Side-chain swaps in a nanobody against Transfer Agent

The target is Transfer Agent, from Hyphomicrobiales: MANRLRGEVEAVLDGERRTLCLTLGALAELETALKADDLGALARRFGEGRLKAREAIAVIGAGLRGAGQAVGDDEVAAMRIDGGAAGFVRLVGQLLEATFEGGEA

Starting nanobody (numbered sequentially along the chain): QVQLQESGGGLVQAGDSLRLSCAASGRSISSYTMGWFRQAPGKEREFVAGINRSGDSTHYADFVKGRFTISRDNVKNTVYLQMNSLKPEDTAVYYCAASGMRLLGAYEAQYDYWGQGTQVTVSS

Structure prediction before any mutation:
Amino acid sequence: MANRLRGEVEAVLDGERRTLCLTLGALAELETALKADDLGALARRFGEGRLKAREAIAVIGAGLRGAGQAVGDDEVAAMRIDGGAAGFVRLVGQLLEATFEGGEA
Amino acid sequence: QVQLQESGGGLVQAGDSLRLSCAASGRSISSYTMGWFRQAPGKEREFVAGINRSGDSTHYADFVKGRFTISRDNVKNTVYLQMNSLKPEDTAVYYCAASGMRLLGAYEAQYDYWGQGTQVTVSS
Repeated sequence: MANRLRGEVEAVLDGERRTLCLTLGALAELETALKADDLGALARRFGEGRLKAREAIAVIGAGLRGAGQAVGDDEVAAMRIDGGAAGFVRLVGQLLEATFEGGEA
Repeated sequence: QVQLQESGGGLVQAGDSLRLSCAASGRSISSYTMGWFRQAPGKEREFVAGINRSGDSTHYADFVKGRFTISRDNVKNTVYLQMNSLKPEDTAVYYCAASGMRLLGAYEAQYDYWGQGTQVTVSS
């Protein structure tokens, strides 16, 4: 079971329950992959409804690897989630919230 | 469970102003990020404006920046959308929505609770 206080989020991907977490290492990965000067920009783009599919894949992939799974972003791009595209949006939102807004009651 | 009911829609002329209200019941909106969406005939529902739990952070779609203002009154359990300088292209059903997520966002999928909508029609 995922611990949201530790920034963990749980999702069912390809029918399997998986834990995701944007650790400091995962965040460093995202900075490199997205060439972002400021990871707060991801939350802002999410808030604007402008997060690109490749950015979502990178966030989810970094989250899976942060939680210890050896999966590449190409594998993530092929995964299915309940709700399809909407499901991926919710998962990214949950990860960003757990990372940047976490710990609040 | 929070229930949302929009009001204040109607028929207005281009250039007019209109204030939409979203009355909440069942739970306090202080626990929710709130948003307004709209859907014109034949189009997908689109984000208009959002406001965080405290009301100190807001976000607006590009097409409405400067003309619309979202606000909230947690005591009255109500969210508002002040719409100024209305145009015919603003004609749509407007929906109030609530999200249990603290992160302010424009994606329809993050909002868990929705009102029934109120029609706004702007004639030229």

All structures and effects described here are computed, with each outcome resting on a prediction and none on an assay.

1. R53->V + L103->V is predicted to weaken binding relative to the starting nanobody, the initial reference. In the reference, R53 of CDR2 makes no lasting contact, while L103 of CDR3 rests against target F46. The variant has no reliable pose. A shorter valine may reach F46 less well, but the two swaps cannot be separated.

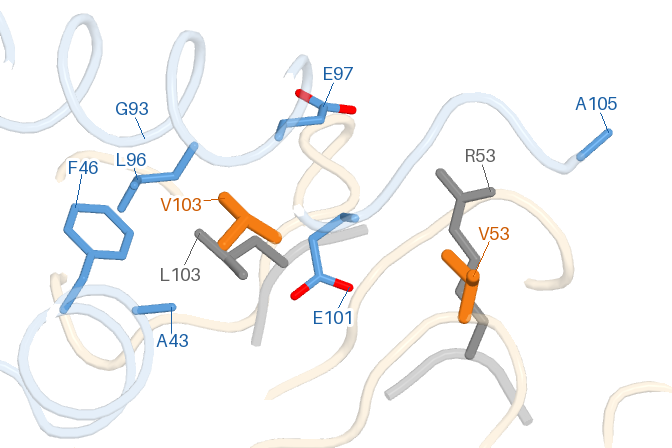
L103->V + R53->V near target F46, L96 and E97, with old side chains in gray, new ones in orange and target residues in blue. Here and below, any dashes link polar atoms that lie close in one sampled model; some don't hold up in repeat predictions, and the text doesn't count them.

2. With A106->G + Y107->W, predicted binding is much weaker. These CDR3 residues both engage the target: A106 forms a backbone hydrogen bond with G47 and touches E48, while Y107 lies against F46, G49 and V89 and hydrogen-bonds to the L51 backbone. The variant cannot be placed with confidence. Glycine may loosen the loop, or tryptophan may be too large for the site.

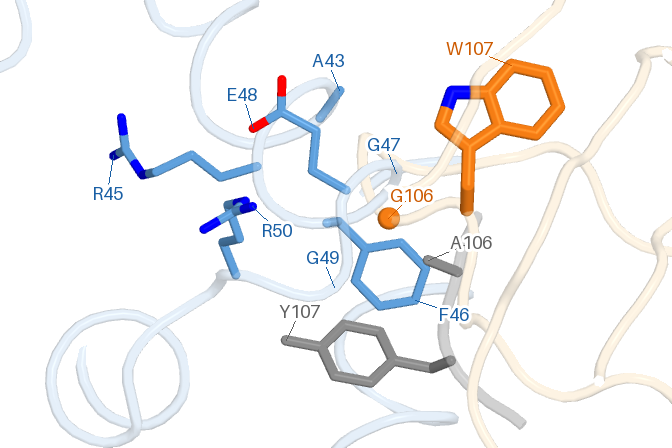
Y107->W + A106->G, laid onto the reference pose, beside target F46, G47, E48 and G49.

3. R102->E + L104->A is predicted to bind much worse, and its pose is uncertain. In CDR3, L104 only grazes target G47, whereas R102 lies against target E97 and E104 and forms hydrogen bonds with target E97 and E101. Charge repulsion from a glutamate in this acidic patch is a plausible cause, although that swap is not tested alone.

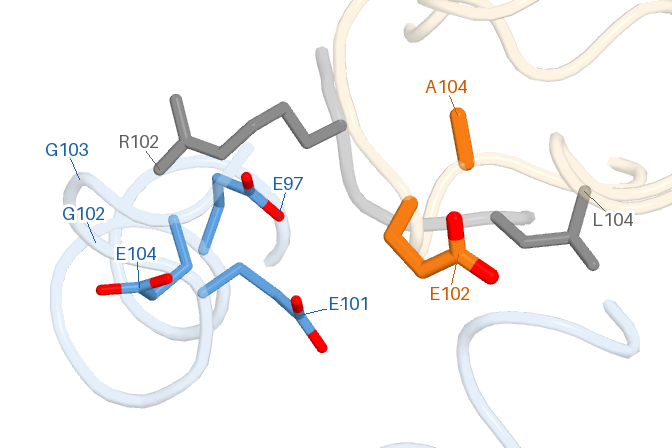
R102->E + L104->A with target E97, E101 and E104.

4. G105->Y + Y107->N is predicted to weaken binding sharply. No dependable pose emerges. The pair puts a large ring where CDR3 glycine 105 just brushes target F46 and G47, and removes the ring that lies against target F46, G49 and V89. Crowding at the first site or lost nonpolar surface at the second could be responsible.

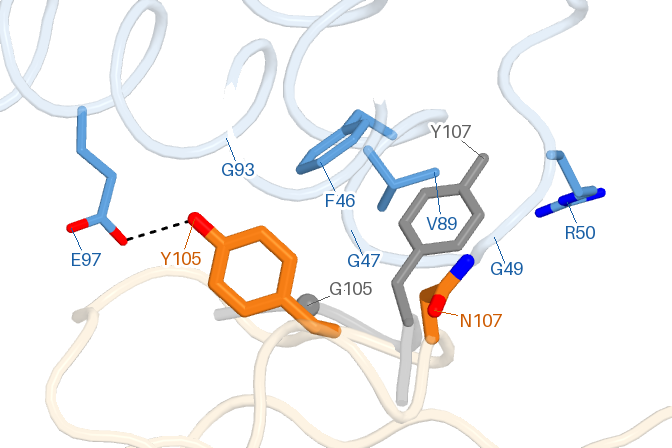
Y107->N + G105->Y with target F46, G47, G49 and V89.

5. For M101->N + G105->T, predicted binding is much stronger, and this design becomes the reference. In CDR3, M101 simply rests on target G93; N101 hydrogen-bonds to the G93 backbone and contacts target E97. T105 both packs against target F46 and hydrogen-bonds to its backbone, where glycine hardly made contact. Binder L103 also gains contact with E97. Short polar side chains seem suited to these exposed backbone groups, though the share of each swap is unknown.

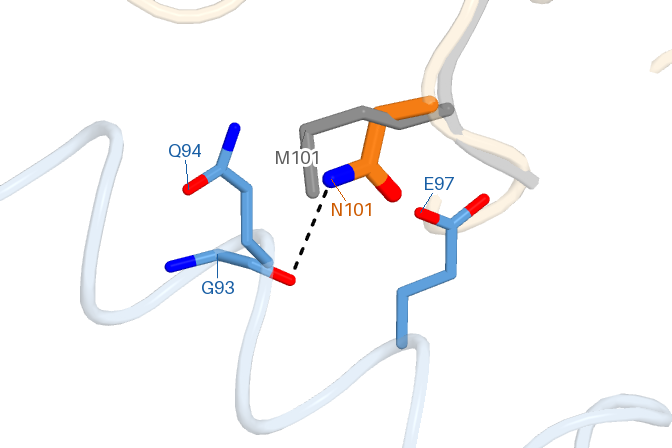
M101->N with target G93, Q94 and E97.

6. R102->S leaves predicted binding about the same and is not kept. In the current reference, R102 forms salt bridges with target E97 and E101. Serine gives these up, but retains the hydrogen bond from its backbone to E97 and adds another to the same residue. A positive charge therefore appears dispensable here when a neutral hydrogen-bond donor takes its place.

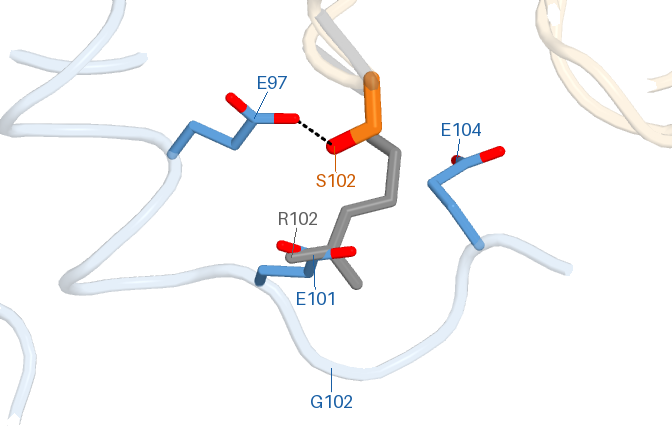
R102->S with target E97 and E101.

7. A106->Q + Q110->W is predicted to bind about as well as the reference, which stays. Q106 preserves the backbone bond with target G47 and touches E48. Further along CDR3, W110 extends the contact with target F46 to R90, G93 and Q94. Meanwhile, binder H59 shifts from target E48 to G47 and T105 gains contact with G47, but N101 loses its hold on G93 and E97. The gains and losses may cancel.

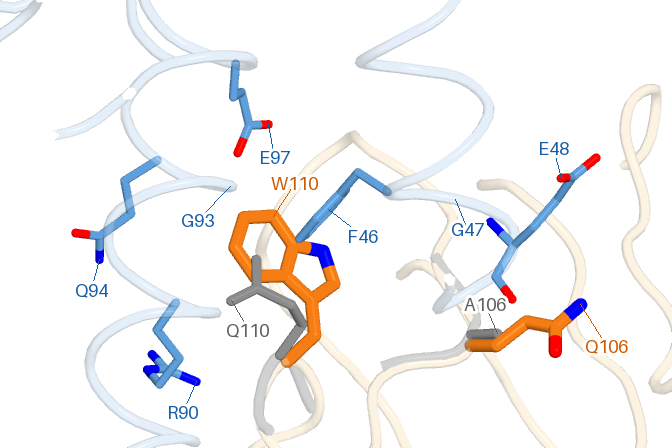
Q110->W + A106->Q with target F46, G47, E48, R90, G93 and Q94.

8. Predicted binding is far weaker with N101->G + T105->Y, and the model finds no convincing pose. The swaps remove the side chains that hydrogen-bond to the backbone of target G93 and F46. Tyrosine at 105 also features in design 4, which suggests limited room there, but both times it accompanies another swap.

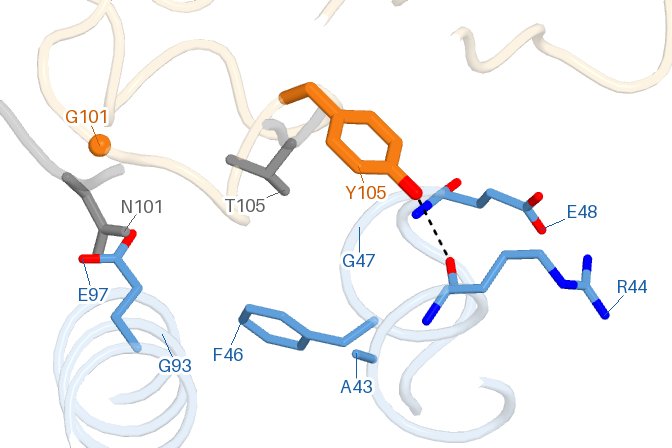
T105->Y + N101->G with target F46, G47, G93 and E97.

9. A109->Y alone is predicted to weaken binding greatly. This CDR3 alanine sits against target A86, with a hydrogen bond from its backbone to R90. Tyrosine keeps both interactions and adds packing with V89 and R90; binder Q110 also reaches R90, while H59 loses target E48. These contacts do not explain so large a drop. One possibility is that the ring hinders close seating against the target helix.

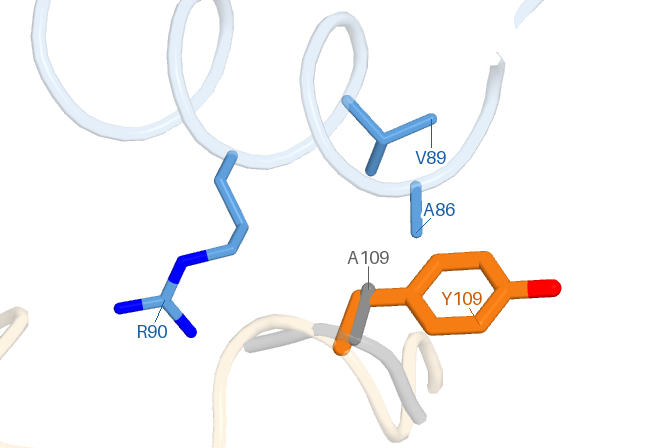
A109->Y with target A86, V89 and R90.

10. D112->R makes little difference to predicted binding and is not carried forward. D112, late in CDR3, forms a salt bridge with target R90, whereas the arginine has no persistent partner on the target. Since even a charge reversal is tolerated, this bridge probably contributes little.

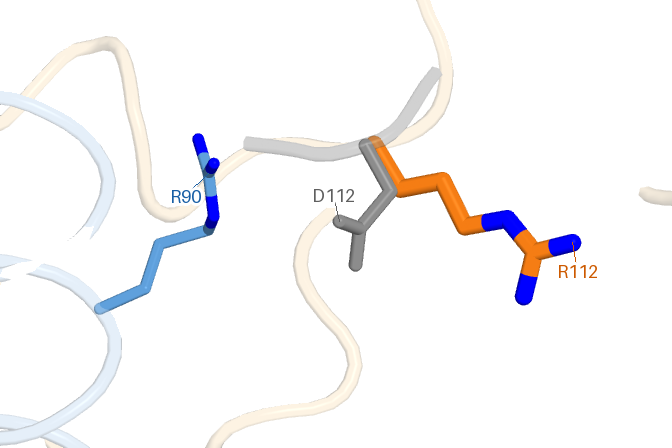
D112->R with target R90.

11. G100->L + Y107->F is predicted to strengthen binding and gives the new reference. CDR3 position 100 only skims target E97, whether as glycine or leucine. F107 loses the tyrosine's hydrogen bond to the target L51 backbone, but keeps its packing with F46, G49, L51 and V89 and adds R50. A plain ring may suit this largely nonpolar site, or leucine may steady the loop; neither swap is isolated.

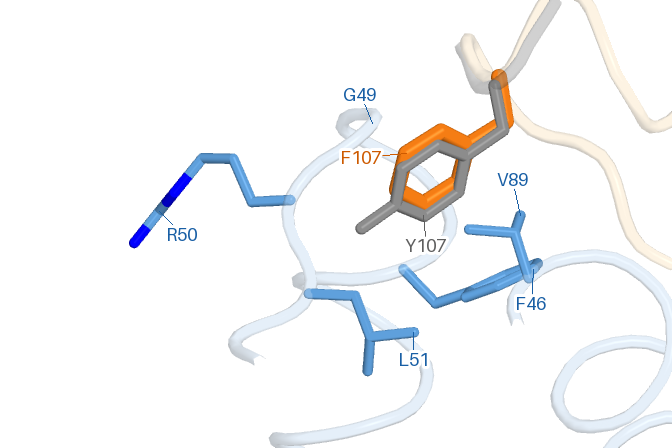
Y107->F with target F46, G49, R50, L51 and V89.

12. The design with Q110->V is predicted to bind better and replaces the reference. Q110 contacts target F46 and hydrogen-bonds to the V89 backbone, while valine keeps only the F46 contact. The gain thus comes without any new partner. A compact nonpolar side chain may be cheaper to bury beside the F46 ring than a flexible amide.

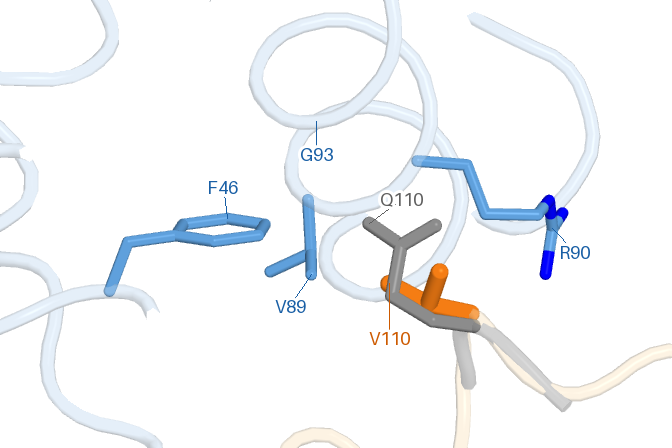
Q110->V with target F46, V89, R90 and G93.

13. L100->I + A109->F is predicted to bind far worse, with no trustworthy pose. L100 has only a glancing contact with target E97, and A109 rests on target A86. Given the effect of tyrosine alone in design 9, the ring at 109 is the likelier cause, although isoleucine could also alter the loop's shape.

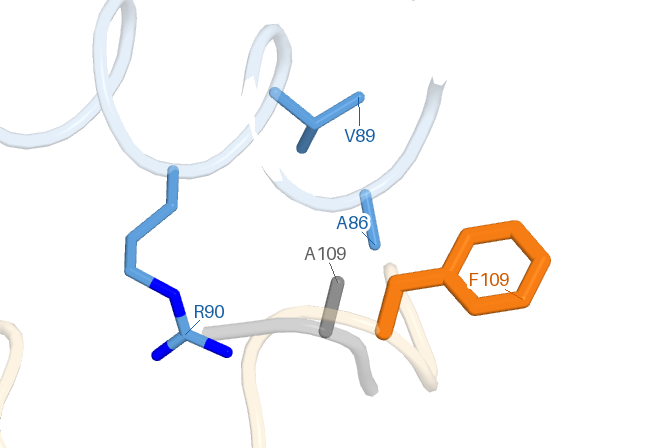
A109->F with target A86, V89 and R90.

14. With L103->M + F107->I, predicted binding is again much weaker, and the binder's placement is uncertain. Both original residues make broad contacts, L103 with target F46, L96, E97 and E101, and F107 with the site between target F46, L51 and V89. The replacements are still hydrophobic, so shape probably matters at one or both positions.

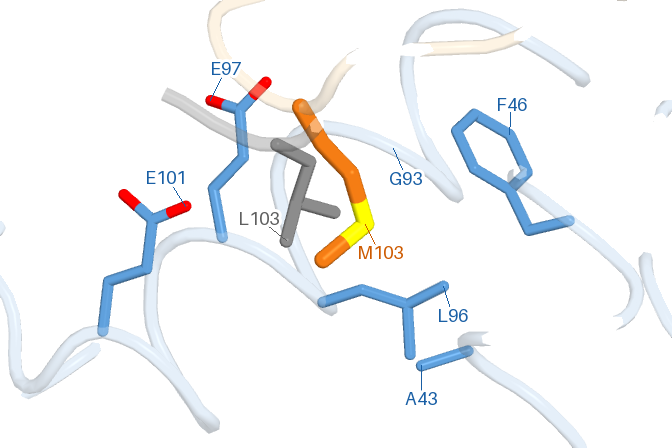
L103->M with target F46, L96, E97 and E101.

15. F107->K is predicted to weaken binding severely. No credible pose is found for this single swap, which shows how much depends on position 107. Lysine lacks the flat face that phenylalanine presents to target F46, L51 and V89, and would bring a positive charge into mostly nonpolar surroundings next to target R50.

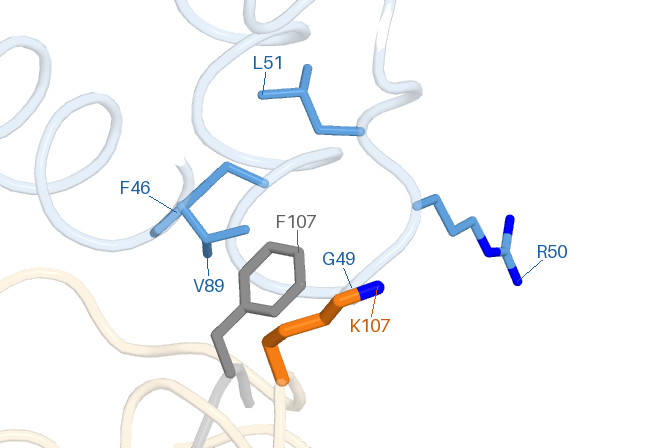
F107->K with target F46, G49, R50, L51 and V89.

16. N101->L + F107->Y is predicted to bind much worse. Binder L101 touches target F46, G93, Q94 and E97 but cannot make the asparagine's hydrogen bond to G93. Y107 regains its bond to the target L51 backbone and loses R50. Binder T105 picks up target G47, while V110 loses F46. Because earlier references accommodate tyrosine at 107, the loss of asparagine is the more likely cause, though this remains an inference.

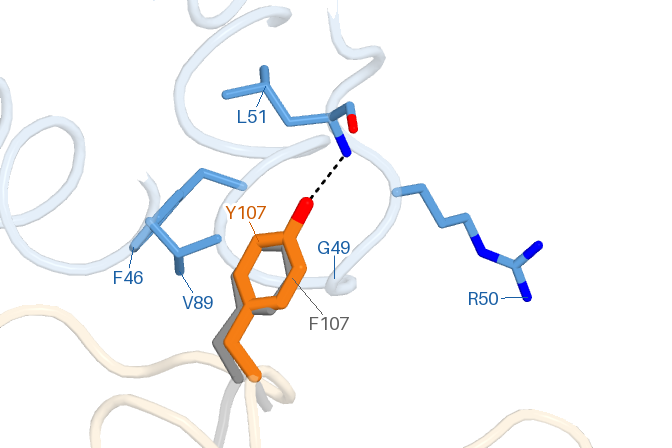
F107->Y with target F46, G49, R50, L51 and V89.

17. Predicted binding is far weaker for L103->F + L104->F. Binder F103 keeps target F46, L96 and E97, loses target E101 and reaches target A43 and F100. Binder F104 settles against G47, which leucine only grazes, and V110 gains target R90. However, binder N101 loses its contacts with G93 and E97, and R102 loses the hydrogen bond from its backbone to E97. The added bulk seems to push this part of CDR3 off the target helix.

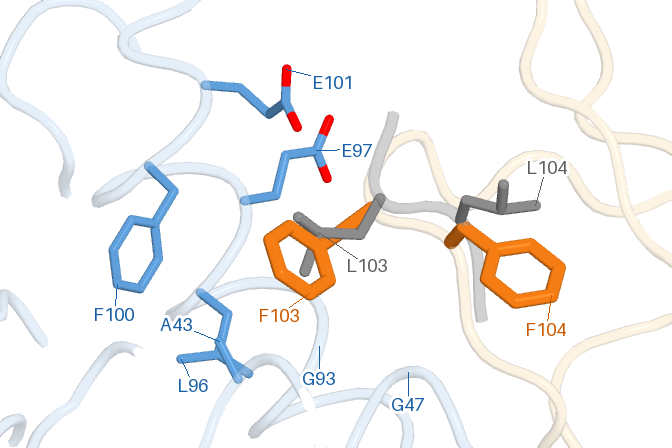
L103->F + L104->F with target A43, G47, L96, E97 and F100.

18. F107->Y + A109->D is predicted to weaken binding greatly and yields no reliable pose. It returns a hydroxyl to the site beside target L51 and puts a carboxylate where alanine meets target A86. Tyrosine is tolerated in earlier references, so the cost of burying aspartate is the more plausible explanation, despite target R90 being nearby.

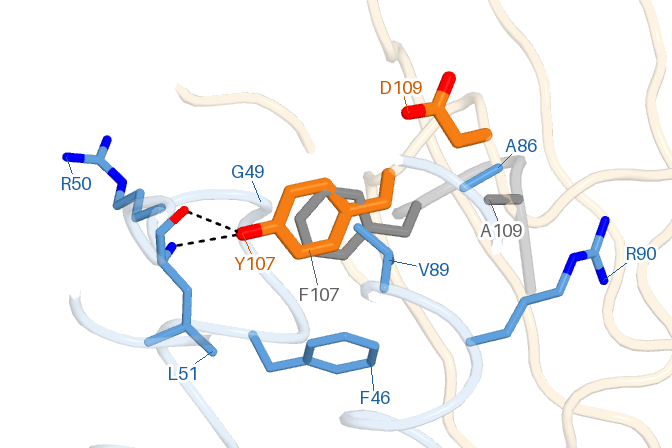
F107->Y + A109->D with target F46, L51, A86, V89 and R90.

The best design overall is design 12, which carries G100->L + M101->N + G105->T + Y107->F + Q110->V. It has a confidently modelled interface and is predicted to bind much better than the starting nanobody.

Final sequence: QVQLQESGGGLVQAGDSLRLSCAASGRSISSYTMGWFRQAPGKEREFVAGINRSGDSTHYADFVKGRFTISRDNVKNTVYLQMNSLKPEDTAVYYCAASLNRLLTAFEAVYDYWGQGTQVTVSS

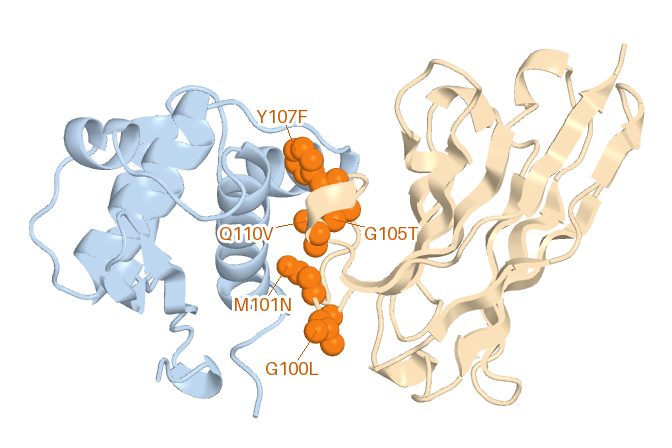
The final complex, with the target in pale blue, the binder in pale orange and side chains that differ from the start as orange spheres.

The predictions favor a CDR3 that surrounds target F46 with well-fitted nonpolar side chains: leucine at 103, phenylalanine at 107 reaching toward target L51 and V89, and valine at 110. They also favor short polar residues that bond to the target's backbone, with asparagine at 101 facing G93 and threonine at 105 facing F46, although these two are only introduced together. Alanine is preferred at 109, against target A86. Binder positions 102 and 106 use their own backbones to bond with target E97 and G47, and accept serine and glutamine respectively. The salt bridges made by binder R102 and D112 appear optional.

The clearest swaps to avoid are lysine at 107 and tyrosine at 109, each predicted to weaken binding greatly by itself. Paired swaps also argue, less directly, against other replacements for alanine 109, tryptophan or nonaromatic residues at 107, rings at 103 to 105, glutamate at 102 and the loss of asparagine 101. In these models, a close fit that preserves the hydrogen bonds to target F46, G47, G93 and E97 matters more than touching additional residues.